The target is antitermination protein Q from an unclassified Caudoviricetes phage.

Target sequence: MTCTRINKALSDAFTAHSHWCRTGKSLASSKALMTAITGKDQRKIVPLEEQIEALLCRMASRELILADCIRMEHGAGWQSVARRRSPRTRNFLWLESTTYQKANLLGLTTRHYLAYLARARNEILGGLTQ

Starting minibinder: GKKMTKEEGIEDFSDFLKEAGLPESQIPAIALQLYILAQRGLLNPNNPLAKRASAFLTGEGAKKSPEEQEEFKKSSVYKALKKLRQ

Folding the sequences together gives this model.
């Protein structure tokens, strides 16, 4: 069963993860916030951003291009990805970049980039819901 | 027709969290994390907040009565959320 709001929420979670990558700060999904929301749950609660990073690192060890697509799409460590994938590209500006430019930086057609991105997103969502 | 009430103009989960001072842009991510916690059994699926998060994400959910909204505002969860945002 697909839900448009789940896809939107996942995109927003990747945005929060990207912000966490830049700043080290978890937004509303911080451990303290989730503990406050859940009350007396005695289990450890890992912030969503950290869960996404762990899943991305695991994904990267298996199929690096998938993780690179997520990172490039949402800006999560995009400088390192760009440096590794296209070390001679000196003027790439992620914030102003188009989907075509992101795909090209990774050595992909736009179609392949979007297909990889869809796979990667589904794998992250699956890992979050296990 | 009814006046534009909380039932018609409000997404209960979103409105509760906005009243607690959370940025609107973060609300979908919070709903997702609560949904994930419930799916993993780390949050009781009958928890009213877990039900509201699921309804927000799926679009399937009963509208909340004014009594239920006031009851939530008295909850320790709501009070904790407001304190974190001050």

Every structure and binding outcome here comes from prediction, and none has been measured.

Q: If we introduce I36A+F56Y+L57V into the starting binder, should we expect it to improve?

A: No, expect no meaningful change. These swaps trim two nonpolar side chains and add a hydroxyl to a ring, in helices 2 and 3. Neither version docks convincingly, so there are no contacts to compare. The starting design remains the reference, the best design so far, on which the next mutant is built.

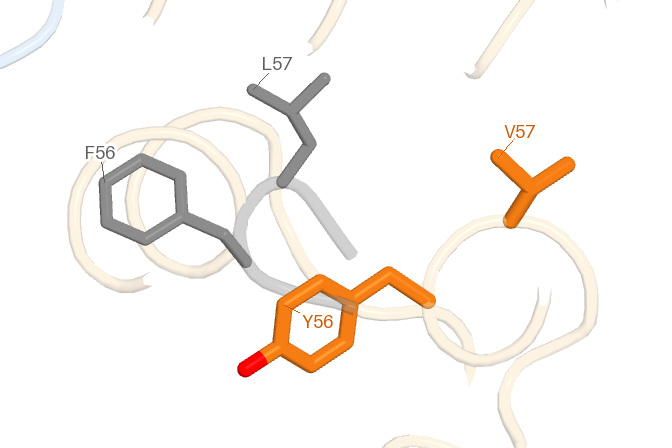
L57V and F56Y, with the old binder overlaid on the new pose, old side chains gray, new ones orange, and no target residue (blue in these close-ups) near enough to draw. The close-ups each come from a single predicted structure, whose polar contacts are dashed; the text goes by what most predictions agree on, which may be fewer bonds.

Q: True or false: S25E+A29L+Q33R is predicted to weaken binding.

A: False, predicted binding becomes much stronger, and a credible pose appears. All three swaps lie in helix 2. L29 rests against the target's D12 and A13, while R33 hydrogen-bonds to its S30 and lies along its L33 and L48. E25 only grazes target K8 and D12. The longer side chains at 29 and 33 plausibly anchor the helix, though no swap is tested alone. This mutant becomes the reference.

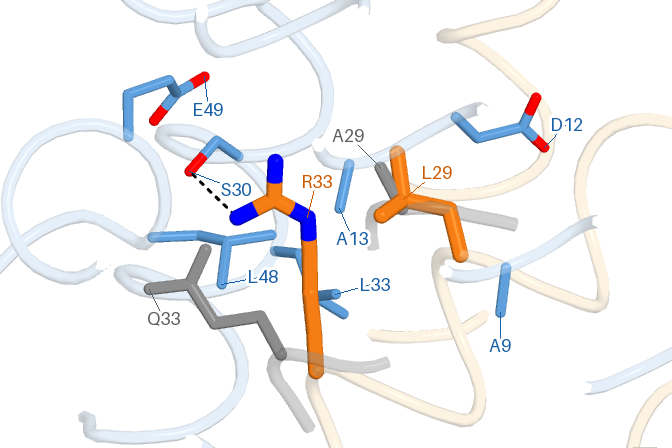
Q33R and A29L among target A9, D12, A13, S30, L33, L48 and E49.

Q: Is predicted binding better after S14A+I30Q+N44D+S76P, or not?

A: Better, yes, though the contacts hardly explain why. A14 sits against target R5 as the serine did, and Q30 and P76 stay at the fringe. In the loop, D44 keeps the backbone hydrogen bond to target I37 but loses contact with G39. The binder's R33 also leaves target L48, and its N47 loses a hydrogen bond. All four swaps are carried forward.

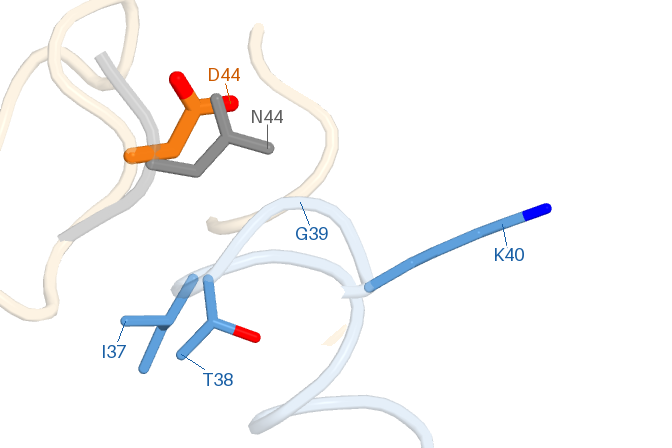
N44D beside target I37, T38, G39 and K40.

Q: Does E25D+L42D+L81K+L84I strengthen the binder's modelled hold on the target?

A: No, modelled binding gets weaker. The helix 5 leucines, L81 and L84, both lean on target L33, and neither replacement keeps a steady contact. D42 trades light contact with target I37, T38 and I45 for a brush with K40, while D25 stays peripheral. The pose moves, and helix 1 loses its contacts with target I6 and L125. Putting charges in place of nonpolar side chains may contribute. The reference stands.

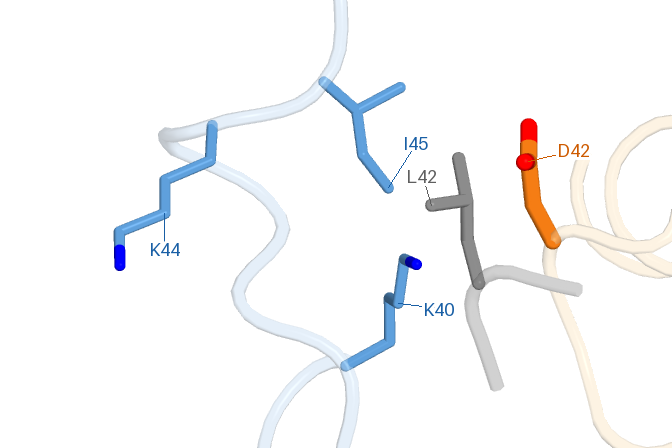
L42D near target K40, K44 and I45.

Q: If we introduce K6R+L34V+P76A, should we expect an improvement?

A: No, expect a decline. The binder's K6 lies against target L125 and T129, but arginine finds no stable partner despite carrying the same charge. V34 still meets target I37, and A76 loses only a faint contact with A36. Position 6 shows the clearest loss, although the swaps cannot be judged separately. None is kept.

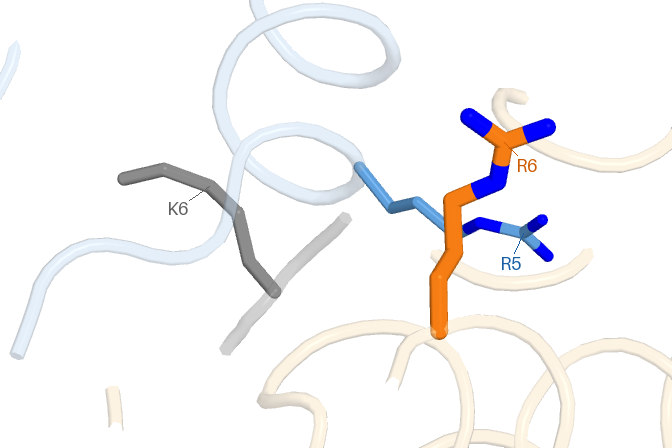
K6R with target R5, the old binder overlaid on the new pose.

Q: True or false: E25L+L32F+Y35F makes this a weaker binder in the predictions.

A: True, it becomes much weaker, with no reliable pose left. In the reference, L32 fits against the target's small A9, Y35 rests on its T129, and E25 is marginal. A phenyl ring may be too bulky at 32, but losing the tyrosine hydroxyl or the glutamate charge could also matter. The mutant is dropped.

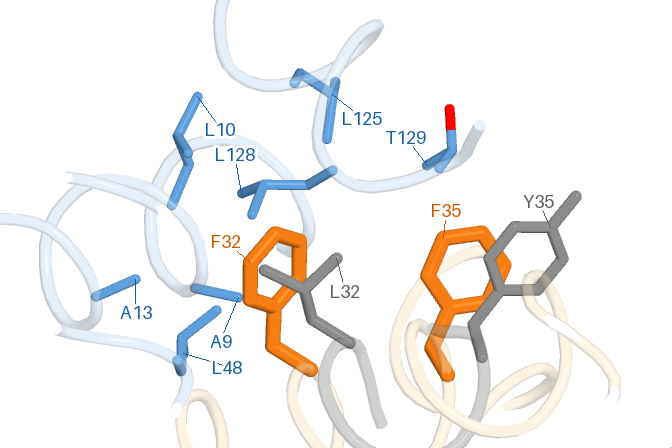
L32F and Y35F with target A9, L10, A13, L48, L125, L128 and T129.

Q: Is binding expected to be better after E11L, or not?

A: Not better. It is predicted to be far worse. E11, in helix 1, both lies against target R5 and forms a salt bridge with it. Leucine preserves the touch but cannot pair with the charge. Since this is the only swap, the salt bridge looks important, and new contacts from the binder's R33 and N47 do not make up for it. E11 stays.

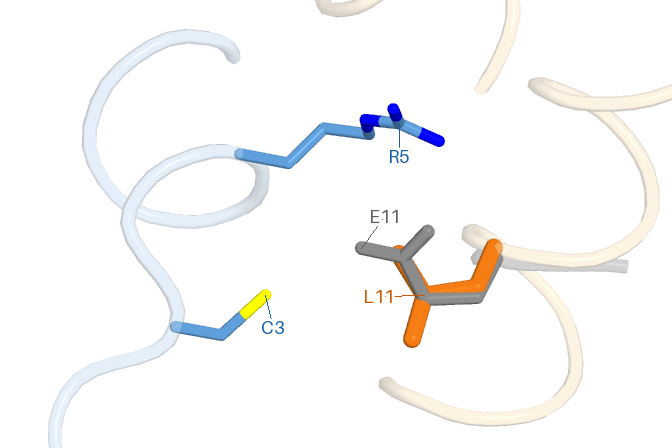
E11L beside target C3 and R5.

Q: Does V77K strengthen predicted binding?

A: No, it weakens it. V77, in helix 5, nestles against target A36 and I37, whereas lysine makes no lasting contact. The binder's A80 also comes off target L33, and its R33 loses a hydrogen bond to the backbone of A28. A long, charged side chain probably suits this nonpolar patch poorly, so valine is retained.

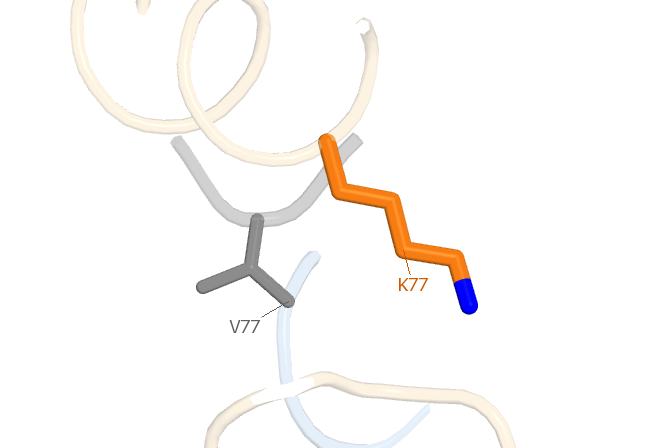
V77K, with the old binder overlaid on the new pose and no target residue close enough to draw.

Q: With I10L+Q39K+L84V, should we expect the binder to improve?

A: No, expect a steep decline. K39 makes fuller contact with target T129 than the glutamine did, and V84 still reaches target L33, but L10 loses the isoleucine's contact with target I6. The binder shifts, pulling its K6, E7 and E11 off their partners. Disturbed packing along helix 1 is a plausible cause, though the swaps are not separated here. The reference is unchanged.

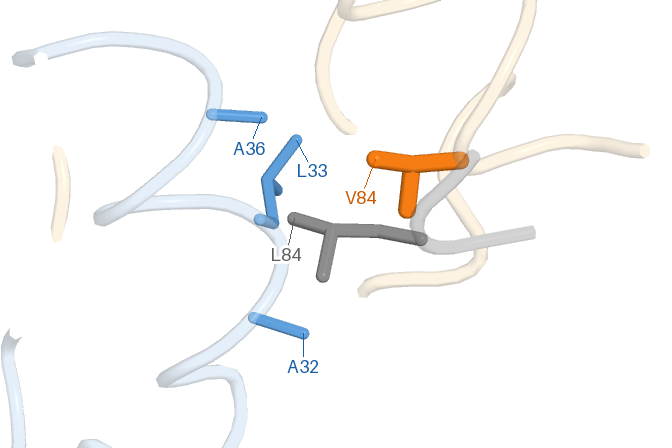
L84V with target A32, L33 and A36, the old binder overlaid on the new pose.

Q: True or false: L43Y is predicted to weaken binding.

A: True, it becomes weaker. The binder's loop residue L43 touches target I37, and tyrosine adds contact with T38. However, neighbouring D44 loses its backbone hydrogen bond to I37. The larger ring may nudge the loop out of register, costing more than the extra contact gains. Leucine stays.

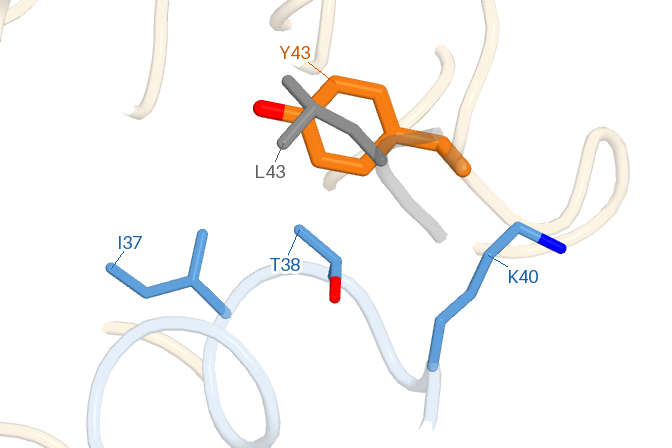
L43Y next to target I37, T38 and K40.

Q: Is modelled binding better after Q39T, or not?

A: Better, yes. Position 39, in helix 2, only skims the target either way: glutamine at T129, threonine at T129 and Q130. Elsewhere, the binder's Q30 and N47 gain hydrogen bonds to the backbone of target A28 and I37 respectively, and D44 regains contact with G39, while some packing by R33, L37 and L43 is lost. The benefit may therefore be indirect, with the shorter side chain letting the binder settle differently. This mutant is the new reference.

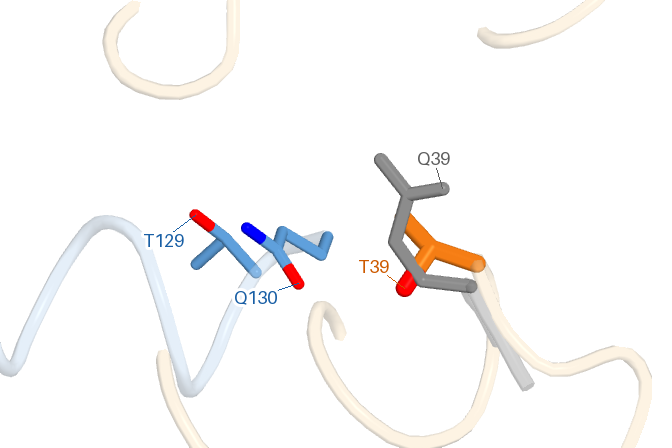
Q39T beside target T129 and Q130.

Q: Does L32I+I36V+R40L+P76Y strengthen the predicted hold on the target?

A: No, predicted binding gets much weaker, and the pose is no longer trustworthy. In the reference, L32 meets target A9, I36 meets L128, and R40 hydrogen-bonds to Q51 and the backbone of L128. Leucine cannot make those bonds, and the swaps at 32 and 36 reshape the same face of helix 2. Tyrosine also adds bulk at the lightly engaged position 76. The blame cannot be divided, and all four are discarded.

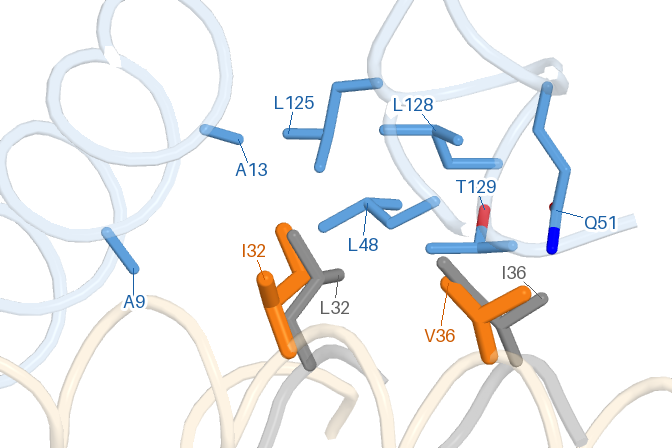
L32I and I36V with target A9, A13, L48, Q51, L125, L128 and T129.

Q: If we introduce L42K, should we expect a better binder?

A: No, expect a large decline. Lysine still lies against target I45, as the leucine does, but it brings a positive charge near the target's R43 and K44. Farther away, the binder's D15 loses its salt bridge with target R5, and Q30 and R33 lose their hydrogen bonds to the backbone of A28. Repulsion may contribute, but aspartate here also appeared in a weaker mutant, so the simplest reading is that the site favors nonpolar leucine. L42 stays.

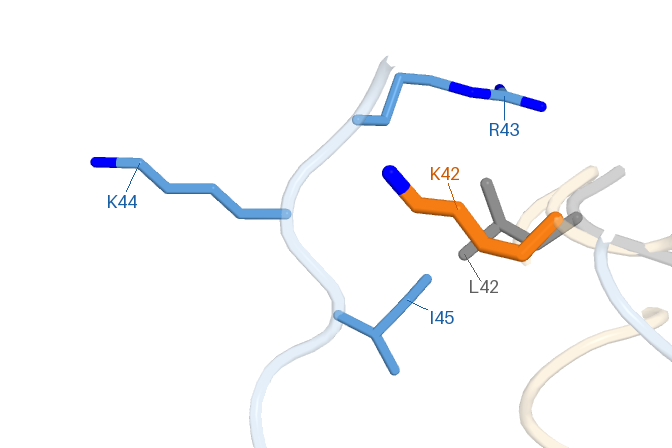
L42K beside target R43, K44 and I45.

Q: True or false: I10Y+E24Y+L29Y+P76T weakens modelled binding.

A: True, and by a wide margin, leaving no dependable pose. Tyrosines replace I10, which sits against target I6, and L29, which sits against D12 and A13. E24 and P76 only brush target R5 and A36 respectively. Large rings may crowd the close fit at 10 and 29, though that is a guess with so many swaps at once. The reference holds.

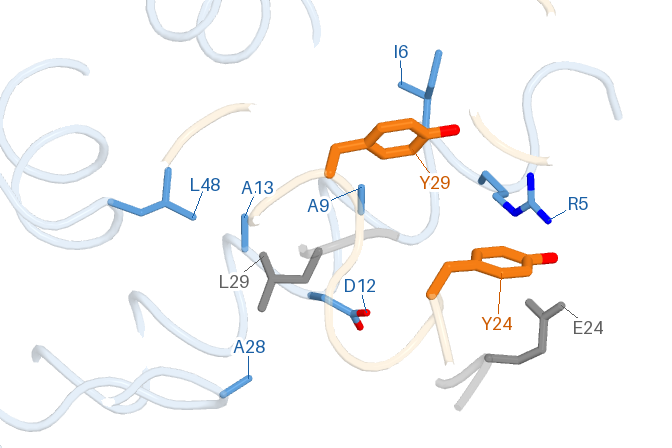
L29Y and E24Y laid onto the reference pose, with target R5, I6, A9, D12, A13, A28 and L48.

Q: Is predicted binding better after K6L+L34V+R40S+P76M, or not?

A: No, it is far worse. L6 keeps contact with target L125 and T129 and adds I6, but gives up the lysine's hydrogen bond to T129. Serine at 40 is too short to replace arginine at target Q51 and L128. V34 only grazes target I37, M76 stays marginal, and the binder's D15 loses its salt bridge. The added nonpolar contact apparently cannot offset these combined losses. Nothing is carried forward.

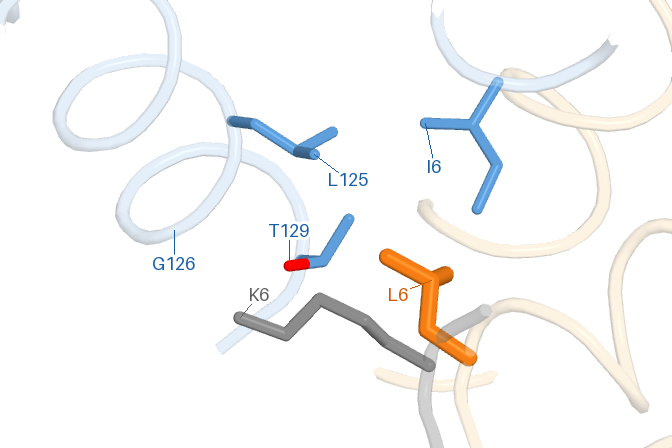
K6L with target I6, L125, G126 and T129.

Q: Does K18R+R40Q+T58E strengthen binding in the model?

A: No, modelled binding gets much weaker. R18 leaves a positive charge near target R5, just as lysine did, and position 58 stays off the interface. Q40 keeps the hydrogen bond to target Q51 but loses the one to the backbone of L128. The binder's D15 and Q30 also lose their polar links. Arginine's reach and multiple hydrogen-bond donors may matter at 40, though it is never swapped alone. The reference is kept.

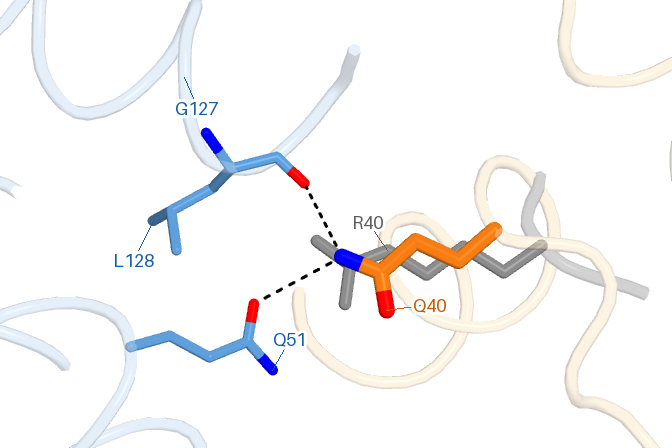
R40Q with target Q51, G127 and L128.

Q: If we introduce I10V, should we expect the binder to improve?

A: No, expect a sharp decline. Valine is just one carbon smaller, yet it meets target R5 instead of I6, and the pose changes. The binder's K6 leaves target T129 and its E7 leaves I6, while F56 and L57 move onto target R5 and I6. Together with the leucine and tyrosine mutants, this suggests that isoleucine's exact shape helps seat helix 1. I10 stays.

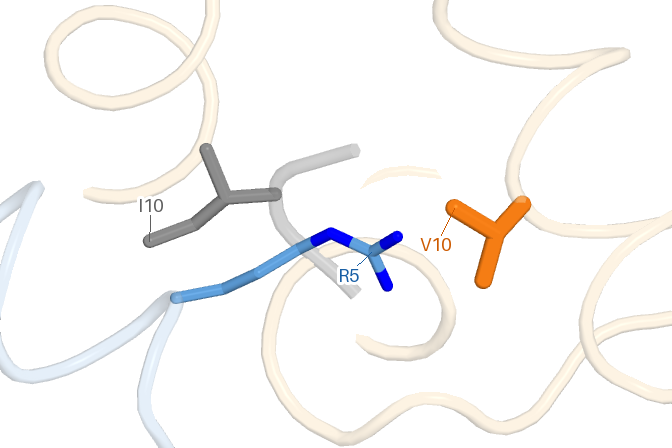
I10V with target R5, the old binder overlaid on the new pose.

Q: True or false: E7G+L42V+L81Y is predicted to make a weaker binder.

A: True, much weaker. G7 has no side chain to lay against target I6 and may loosen helix 1. V42 gives up packing on target I45, making a backbone hydrogen bond to K40 instead, and Y81 loses the leucine's contact with target L33. The binder moves, and its K6 and E11 come away from target T129 and R5. Any of these swaps could contribute, and none is kept.

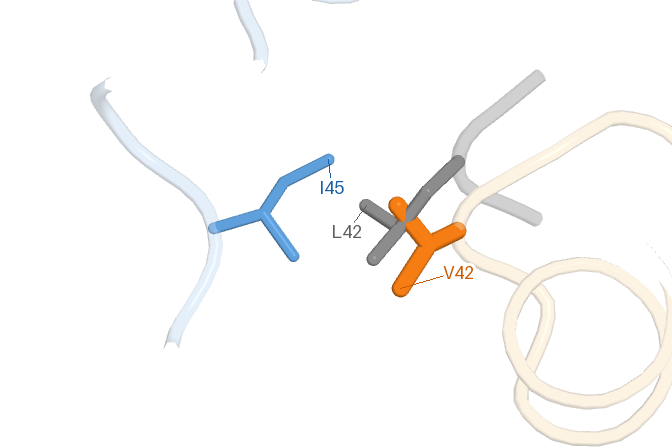
L42V beside target I45.

The best design overall is the Q39T mutant, which carries S14A+S25E+A29L+I30Q+Q33R+Q39T+N44D+S76P. It has a confidently modelled interface and is predicted to bind far better than the start.

Final sequence: GKKMTKEEGIEDFADFLKEAGLPEEQIPLQALRLYILATRGLLDPNNPLAKRASAFLTGEGAKKSPEEQEEFKKSPVYKALKKLRQ

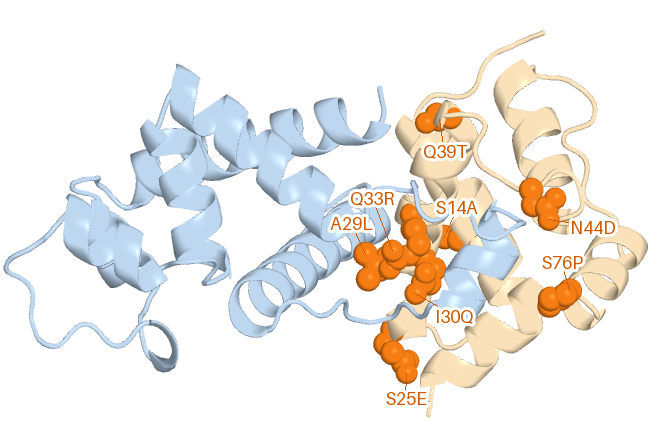
The final complex, with the target pale blue, the binder pale orange, and side chains that differ from the start as orange spheres.

Against this target, the predictions favor a binder whose helix 1 offers glutamate at 11 to target R5, supported by D15, and isoleucine at 10 to target I6. Single swaps also favor nonpolar loop residues, with leucine at 42 beside target I45 and at 43, compact valine at 77 against target A36, and threonine over glutamine at 39.

Evidence from combined swaps is less certain. It favors lysine at 6 for target T129, and a helix 2 with L29, L32 and I36 against target A13, A9 and L128. That helix also carries long hydrogen-bond donors: R33 for the backbone of target A28, and R40 for Q51 and the backbone of L128. Leucines at 81 and 84 complete the nonpolar face of helix 5.

The predictions argue against removing the charge at 11, reshaping I10, shortening R40, placing charges at 42 or 77, and adding aromatic bulk at close-fitting positions such as 43. Extra packing is not expected to help when it costs the salt bridges and backbone hydrogen bonds around it.